Client: The target is the bacterial nucleoside diphosphate kinase regulator: MKTDTRTIYVTESDKAKLEDLFDYVSNVWKRDQRYLDALRQELERAEVVAAADIPPDVITMNSQVRVRDLDSGDITVYTLVFPRDADFSRNRISILAPIGTALLGSRVRDIIEWKVPAGTRRLKVESVLYQPEAAEQESNSSGAHHRRSIYQAA

The starting nanobody, numbered sequentially along its chain, is: EVQLVESGGGLVQPGGSLRLSCAASGFTFSNIFIAWFRQAPGKEREGVSGIAIRTDVIYYADSVKGRFTISSDNAKNTVYLQMNSLRPEDTAVYYCARGDRNRGRKRGRELPLYWGKGTLVTVSS

Here is the predicted structure of the unmutated complex.
Amino acid sequence: MKTDTRTIYVTESDKAKLEDLFDYVSNVWKRDQRYLDALRQELERAEVVAAADIPPDVITMNSQVRVRDLDSGDITVYTLVFPRDADFSRNRISILAPIGTALLGSRVRDIIEWKVPAGTRRLKVESVLYQPEAAEQESNSSGAHHRRSIYQAA
Amino acid sequence: EVQLVESGGGLVQPGGSLRLSCAASGFTFSNIFIAWFRQAPGKEREGVSGIAIRTDVIYYADSVKGRFTISSDNAKNTVYLQMNSLRPEDTAVYYCARGDRNRGRKRGRELPLYWGKGTLVTVSS
């Protein structure tokens, strides 16, 4: 129940997009918003940084991540996306979904817990397979020293 | 004066397409969002799609995702809703509405304050 406070690192562009998305949902959508309200509060105190300053093991928008369900042992690879890019059949998870709200800002080795009707789900973030900010830095650096867009826990 | 004028409605056969326009005036087309709502006879008004003008963040209701596309032409202060693969259940009056950014951080379930008069879409054989 006690949640760890996570520092969300975001670019200015993604912060603006997330803020606009949340305002739209608040004006239009009649669903339980407790997860979104918590994320909105975290976003208010997020560290707004240049892409180069985002730690490569942090889940950002459009990151691809490997997670393990600690109860079942199942491994799933998710891509965290804005709603228009969501595709359940390809594990492209909307930021508006409960899992999506929990993934943003988590880091490799974090354990994410939340309550569902059937109990408490526990997922471990095992690796960030792709982070757009890290991939952008690799491209911009032109081979100075390649920072991988993939990060895994040791 | 804030005005929103919808156009492009009409009668179309199932599987057909229509493009709705929402021409906006009386405000700066910048830090706002425009949303399409629809209301079928005997039903409550429902959100269809929305676009935040500043960031191009887009949302679709599940019932229209993959079939409808929202876009904006900021130079013309106009938002479009391209509706493809239309079905009889898409029959409704379609409204555009302006929502403002919620600077108060209060969760707002209130409908937008500014609405157009609507344009009728009928999908029927």

Consultant: Every structure and every effect on binding here is a computational prediction, not a measurement.

Client: Binder T55, in CDR2, packs against target A16, K17 and D20 and hydrogen-bonds to D20. Does T55L gain or lose affinity?

Consultant: It is predicted to lose a great deal, and no reliable pose emerges. Leucine is larger and lacks the hydroxyl, so this spot probably needs a small hydrogen-bond donor.

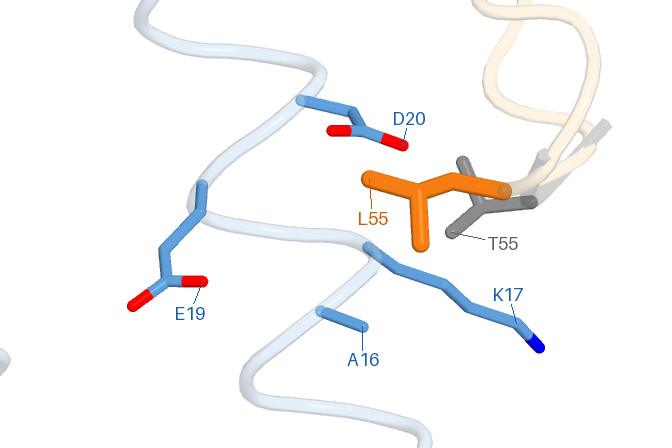
T55L laid onto the earlier pose near target A16, K17, E19 and D20, with the old side chain gray, the new one orange and target residues blue. Each close-up shows one of several predicted models, with close polar atoms joined by dashes; only those that persist from model to model count as bonds in the text.

Client: Binder V57, also in CDR2, rests on target K17 and L21. Is V57F predicted to bind more strongly?

Consultant: No, it appears to bind far more weakly, and its placement is uncertain. The ring may be too bulky for the space valine fills.

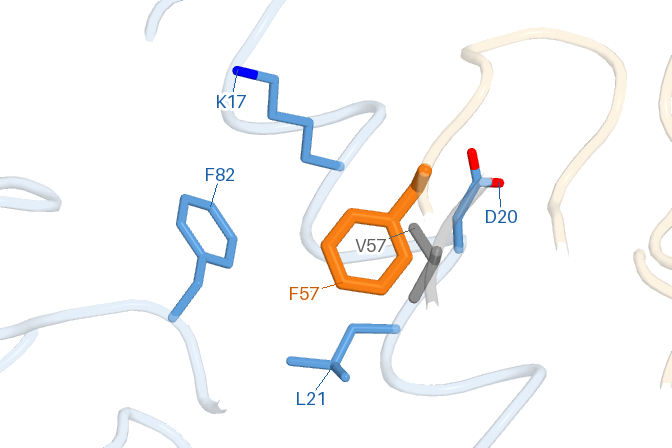
V57F with target K17, D20, L21 and F82.

Client: In CDR1, binder F33 lies against target Y24 and N27. What happens to affinity with F33H?

Consultant: Predicted affinity falls. Histidine keeps Y24 but trades N27 for D23, while binder Y59 gains a hydrogen bond to target R31. The smaller, more polar ring probably covers this helix less well.

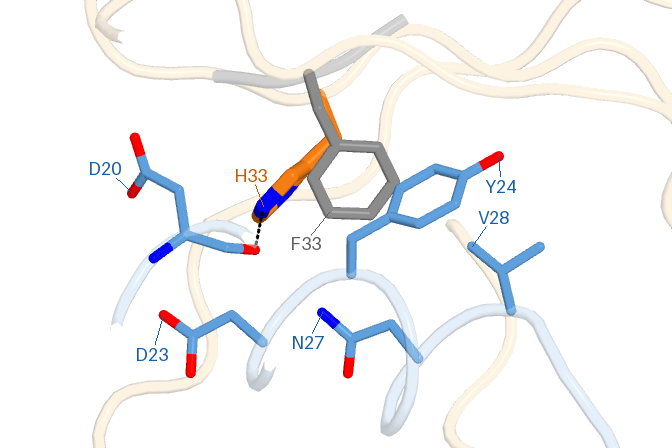
F33H with target D20, D23, Y24, N27 and V28.

Client: Binder R54, in CDR2, forms a salt bridge with target D20. Does R54N gain or lose?

Consultant: It loses heavily in the prediction, leaving no trustworthy pose. Short, neutral asparagine cannot form that bridge, which suggests the acidic surface needs a positive partner.

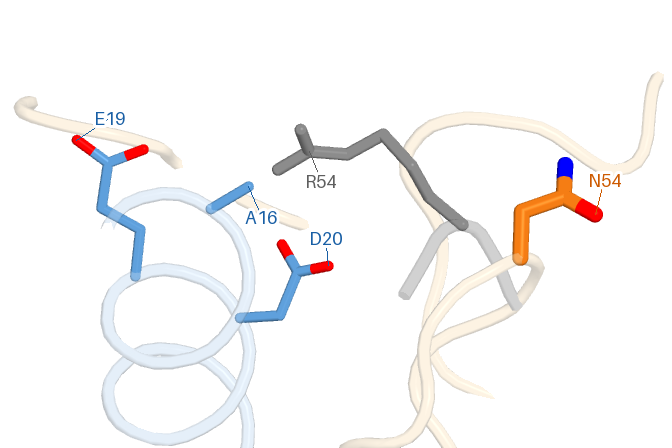
R54N laid onto the earlier pose near target A16, E19 and D20.

Client: Back at binder T55, the hydrogen-bond partner of target D20, is T55E expected to bind more strongly?

Consultant: No, far more weakly, again without a dependable pose. Glutamate would bring negative charge next to D20. Like leucine, it is also larger than threonine and lacks the hydroxyl, which may be their shared problem.

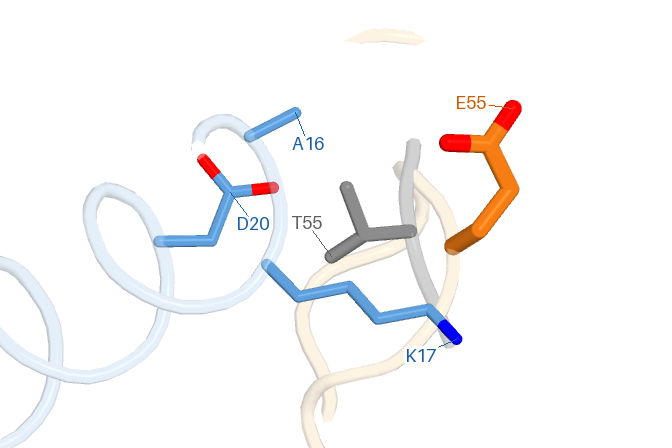
T55E laid onto the earlier pose near target A16, K17 and D20.

Client: Binder P112, in CDR3, only grazes target N27. What does P112V do to affinity?

Consultant: Predicted affinity rises, so this candidate becomes the current lead. Valine makes no lasting target contact, but its neighbour L111 now packs against N27. Removing proline's backbone constraint may let the loop settle against the target.

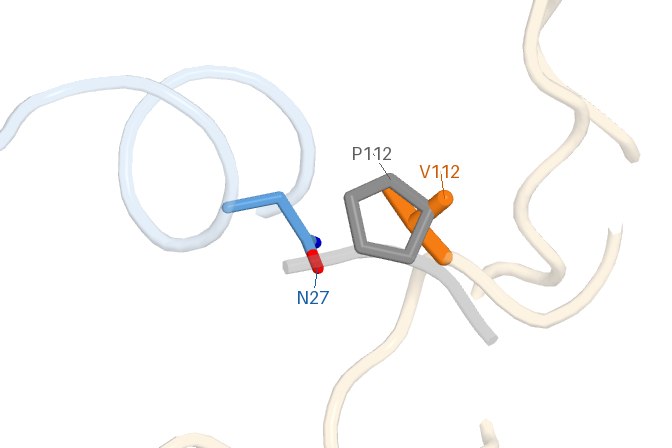
P112V with target N27.

Client: Nearby, binder E110 also just brushes target N27. Does E110K gain or lose against the current lead?

Consultant: It is predicted to gain, and is carried forward alongside P112V. Lysine only skims target S26 and N27, and the backbone hydrogen bonds from binder S49 and G50 to target Y24 disappear, so contacts don't explain the gain. Positive charge may suit the helix's acidic residues from a distance.

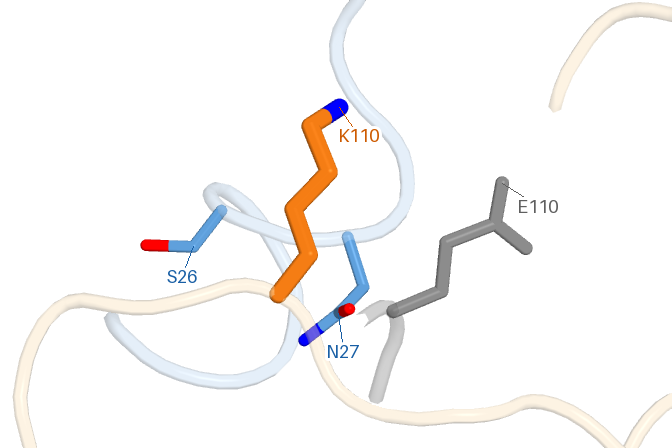
E110K near target S26 and N27, with the old binder laid onto the new pose.

Client: Binder G108, in the same loop, has no stable contact with the target. Is G108R predicted to bind more strongly?

Consultant: No, it appears comparable, and the current lead stands. Arginine finds no lasting partner either, so extra positive charge in CDR3 is not automatically useful.

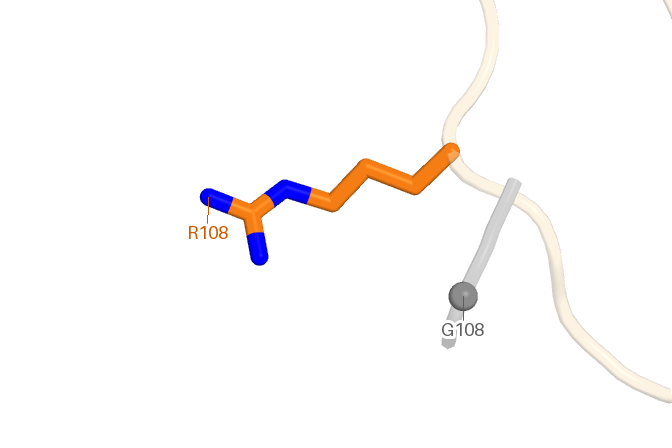
G108R, with the old binder laid onto the new pose and no target residue close enough to draw.

Client: Binder R101, in CDR3, packs against target E19 and D23 and forms salt bridges with both. What happens with R101G?

Consultant: Computed affinity falls sharply. Glycine scarcely reaches D23, and both bridges go. Binder F33 also loses its packing on target D23, A35 its packing on Y24, and Y59 its hydrogen bond to R31. The arginine probably anchors the loop and steadies the wider interface.

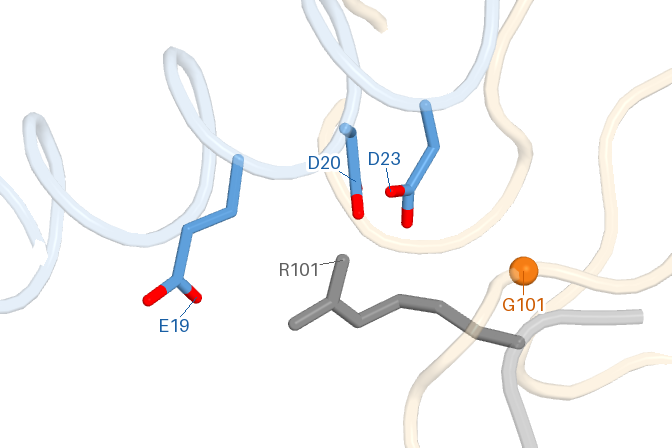
R101G with target E19, D20 and D23.

Client: Binder I58, in CDR2, leans on target R84. Does I58K gain or lose?

Consultant: Neither, by prediction, so isoleucine stays. Lysine still packs against R84 despite bringing like charges close together. Its long hydrocarbon stem probably substitutes for isoleucine.

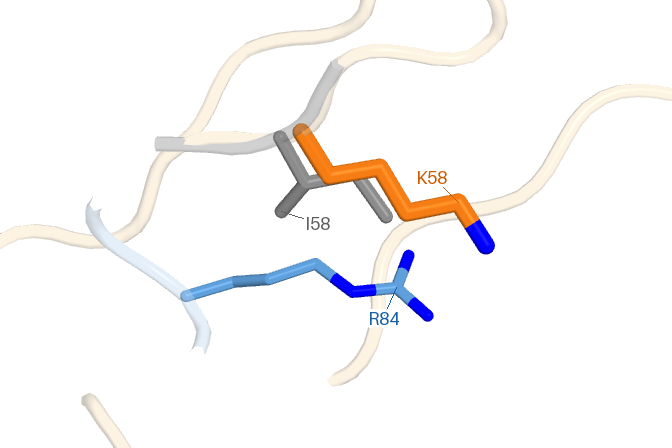
I58K with target R84.

Client: In the current lead, binder R54 packs against target A16 and D20 and forms salt bridges with E19 and D20. Is R54Y expected to bind more strongly?

Consultant: No, much more weakly, with no convincing pose. A large neutral side chain fares as poorly as the small asparagine, pointing to arginine's charge as the likely requirement.

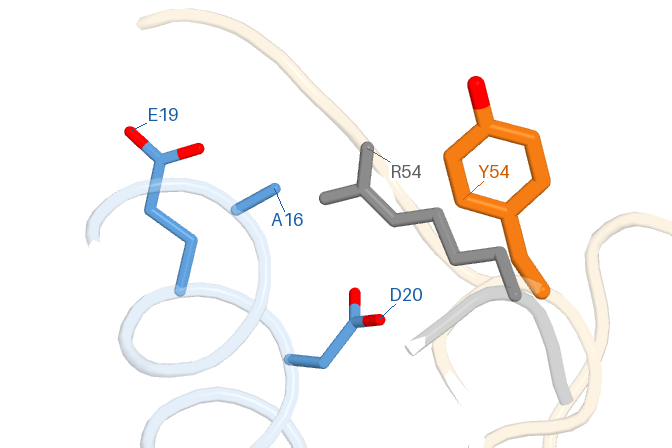
R54Y laid onto the earlier pose near target A16, E19 and D20.

Client: Binder V57 still rests on target K17 and L21. What happens when V57F goes into the current lead?

Consultant: Predicted affinity falls steeply here too. The ring keeps both contacts and adds target F82, while binder F33 gains V28 and Y59 gains L21. However, F33 leaves N27, A35 leaves Y24, and Y59 loses its hydrogen bond to W29. The extra bulk seems to shift the binder out of its better fit.

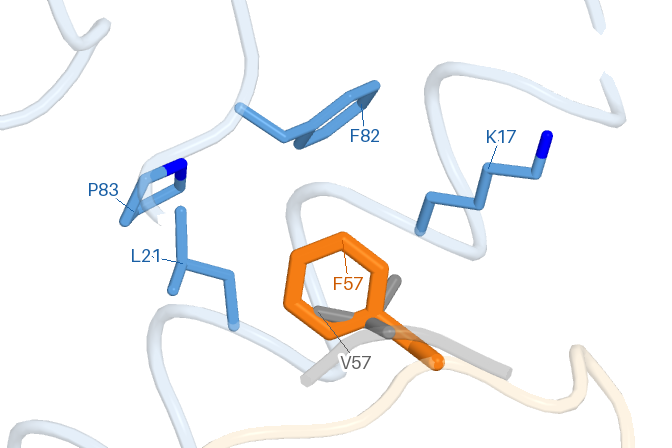
V57F with target K17, L21, F82 and P83.

Client: Returning to binder I58 and its packing on target R84, does I58S gain or lose?

Consultant: The prediction is a large loss. Serine hardly reaches R84, and neighbouring Y59 loses its hydrogen bond to target W29. Since lysine is tolerated, serine is probably just too short.

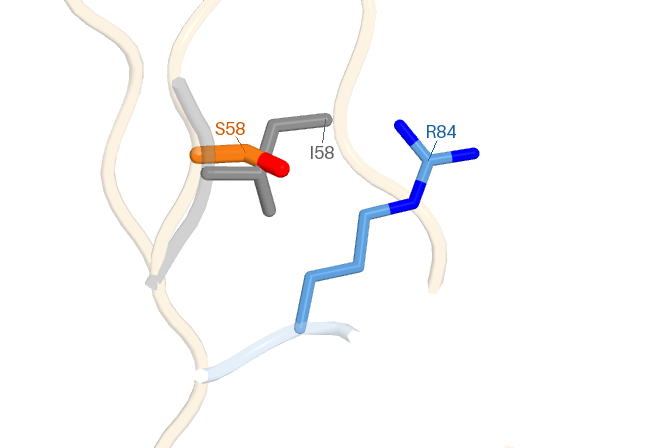
I58S with target R84.

Client: Is I58Q, at that same contact with target R84, predicted to bind more strongly?

Consultant: No, it appears comparable, and the current lead is unchanged. Glutamine packs against R84 and adds a hydrogen bond to it, while binder A35 loses contact with target Y24. Across these substitutions, enough side chain to pack seems to matter more than polarity.

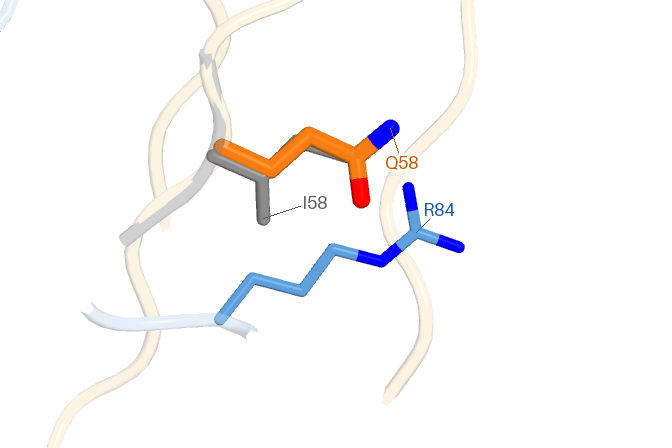
I58Q with target R84.

Client: Binder Y59, in CDR2, packs against target Y24, W29, P83 and L96 and hydrogen-bonds to W29 and R31. What does Y59I do?

Consultant: Modelled affinity falls. Isoleucine keeps Y24 and W29 and picks up L21, but gives up P83, L96 and both hydrogen bonds. This largely hydrophobic pocket apparently rewards tyrosine's reach and polar tip.

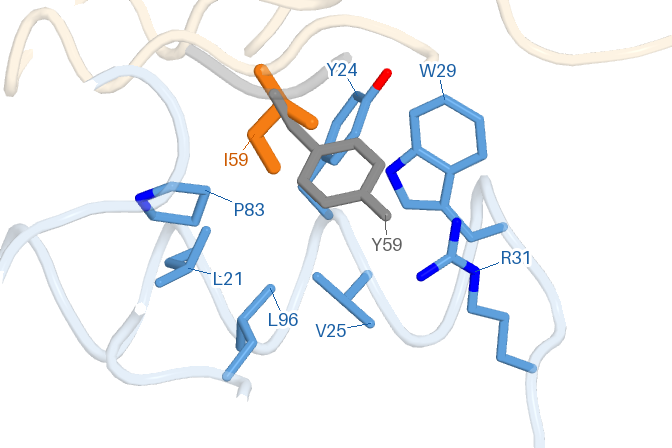
Y59I with target L21, Y24, W29, R31, P83 and L96.

Client: Binder N31, in CDR1, makes no persistent contact with the target. Does N31S gain or lose?

Consultant: It gains predicted affinity and becomes the current lead. Serine makes no persistent contact either. Binder F33 loses its packing on target D23, A35 its packing on Y24, and R101 its salt bridge with E19, so the contacts leave this gain unexplained.

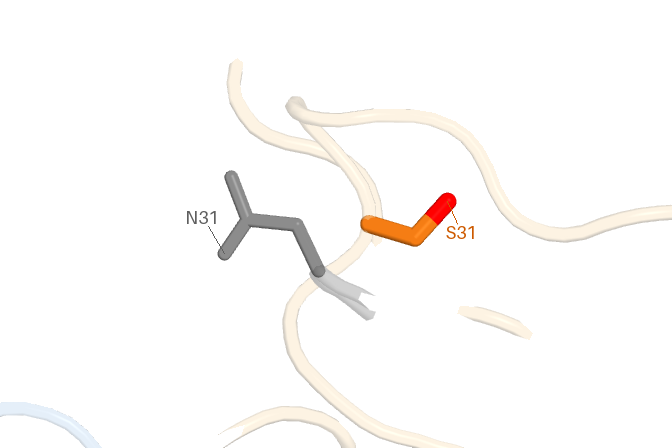
N31S, with the old binder laid onto the new pose and no target residue close enough to draw.

Client: Which design is best overall?

Consultant: The one carrying N31S+E110K+P112V, which has a confidently modelled interface and is predicted to bind far better than the start: EVQLVESGGGLVQPGGSLRLSCAASGFTFSSIFIAWFRQAPGKEREGVSGIAIRTDVIYYADSVKGRFTISSDNAKNTVYLQMNSLRPEDTAVYYCARGDRNRGRKRGRKLVLYWGKGTLVTVSS

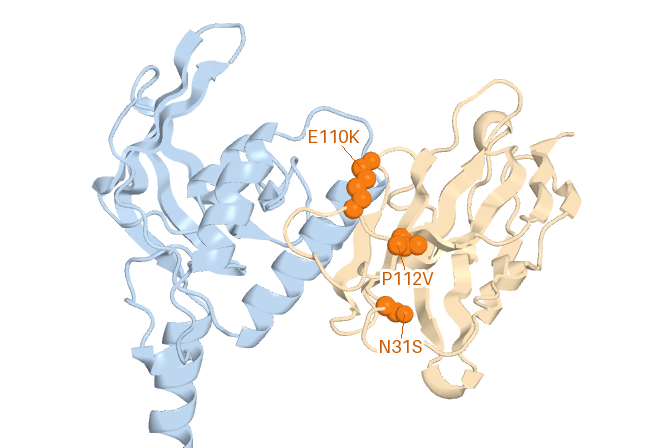
The whole final complex, target pale blue and binder pale orange, with side chains that differ from the start as orange spheres.

Client: What does this target want from a binder?

Consultant: The predictions favor positive side chains facing the acidic helix: binder R54 at target E19 and D20, and R101 at D23. Beside them, they favor a small hydrogen-bond donor, T55, at target D20, and a compact hydrophobic residue, V57, against K17 and L21.

They also favor aromatic rings around target Y24, with binder F33 extending to N27 and V28, and Y59 to W29, P83 and L96. Position 58 needs enough length to pack on target R84, whether isoleucine, lysine or glutamine. Framework contacts, including binder E44 with target K30 and binder K65 with the backbone of P83 and A86, are present but untested.

The predicted gains come from binder positions with little direct contact: serine at 31, lysine at 110 and valine at 112. The changes to avoid are removing the charge at 54 or 101, adding bulk at 55 or 57, shortening 58 to serine, and replacing the rings at 33 or 59 with smaller side chains.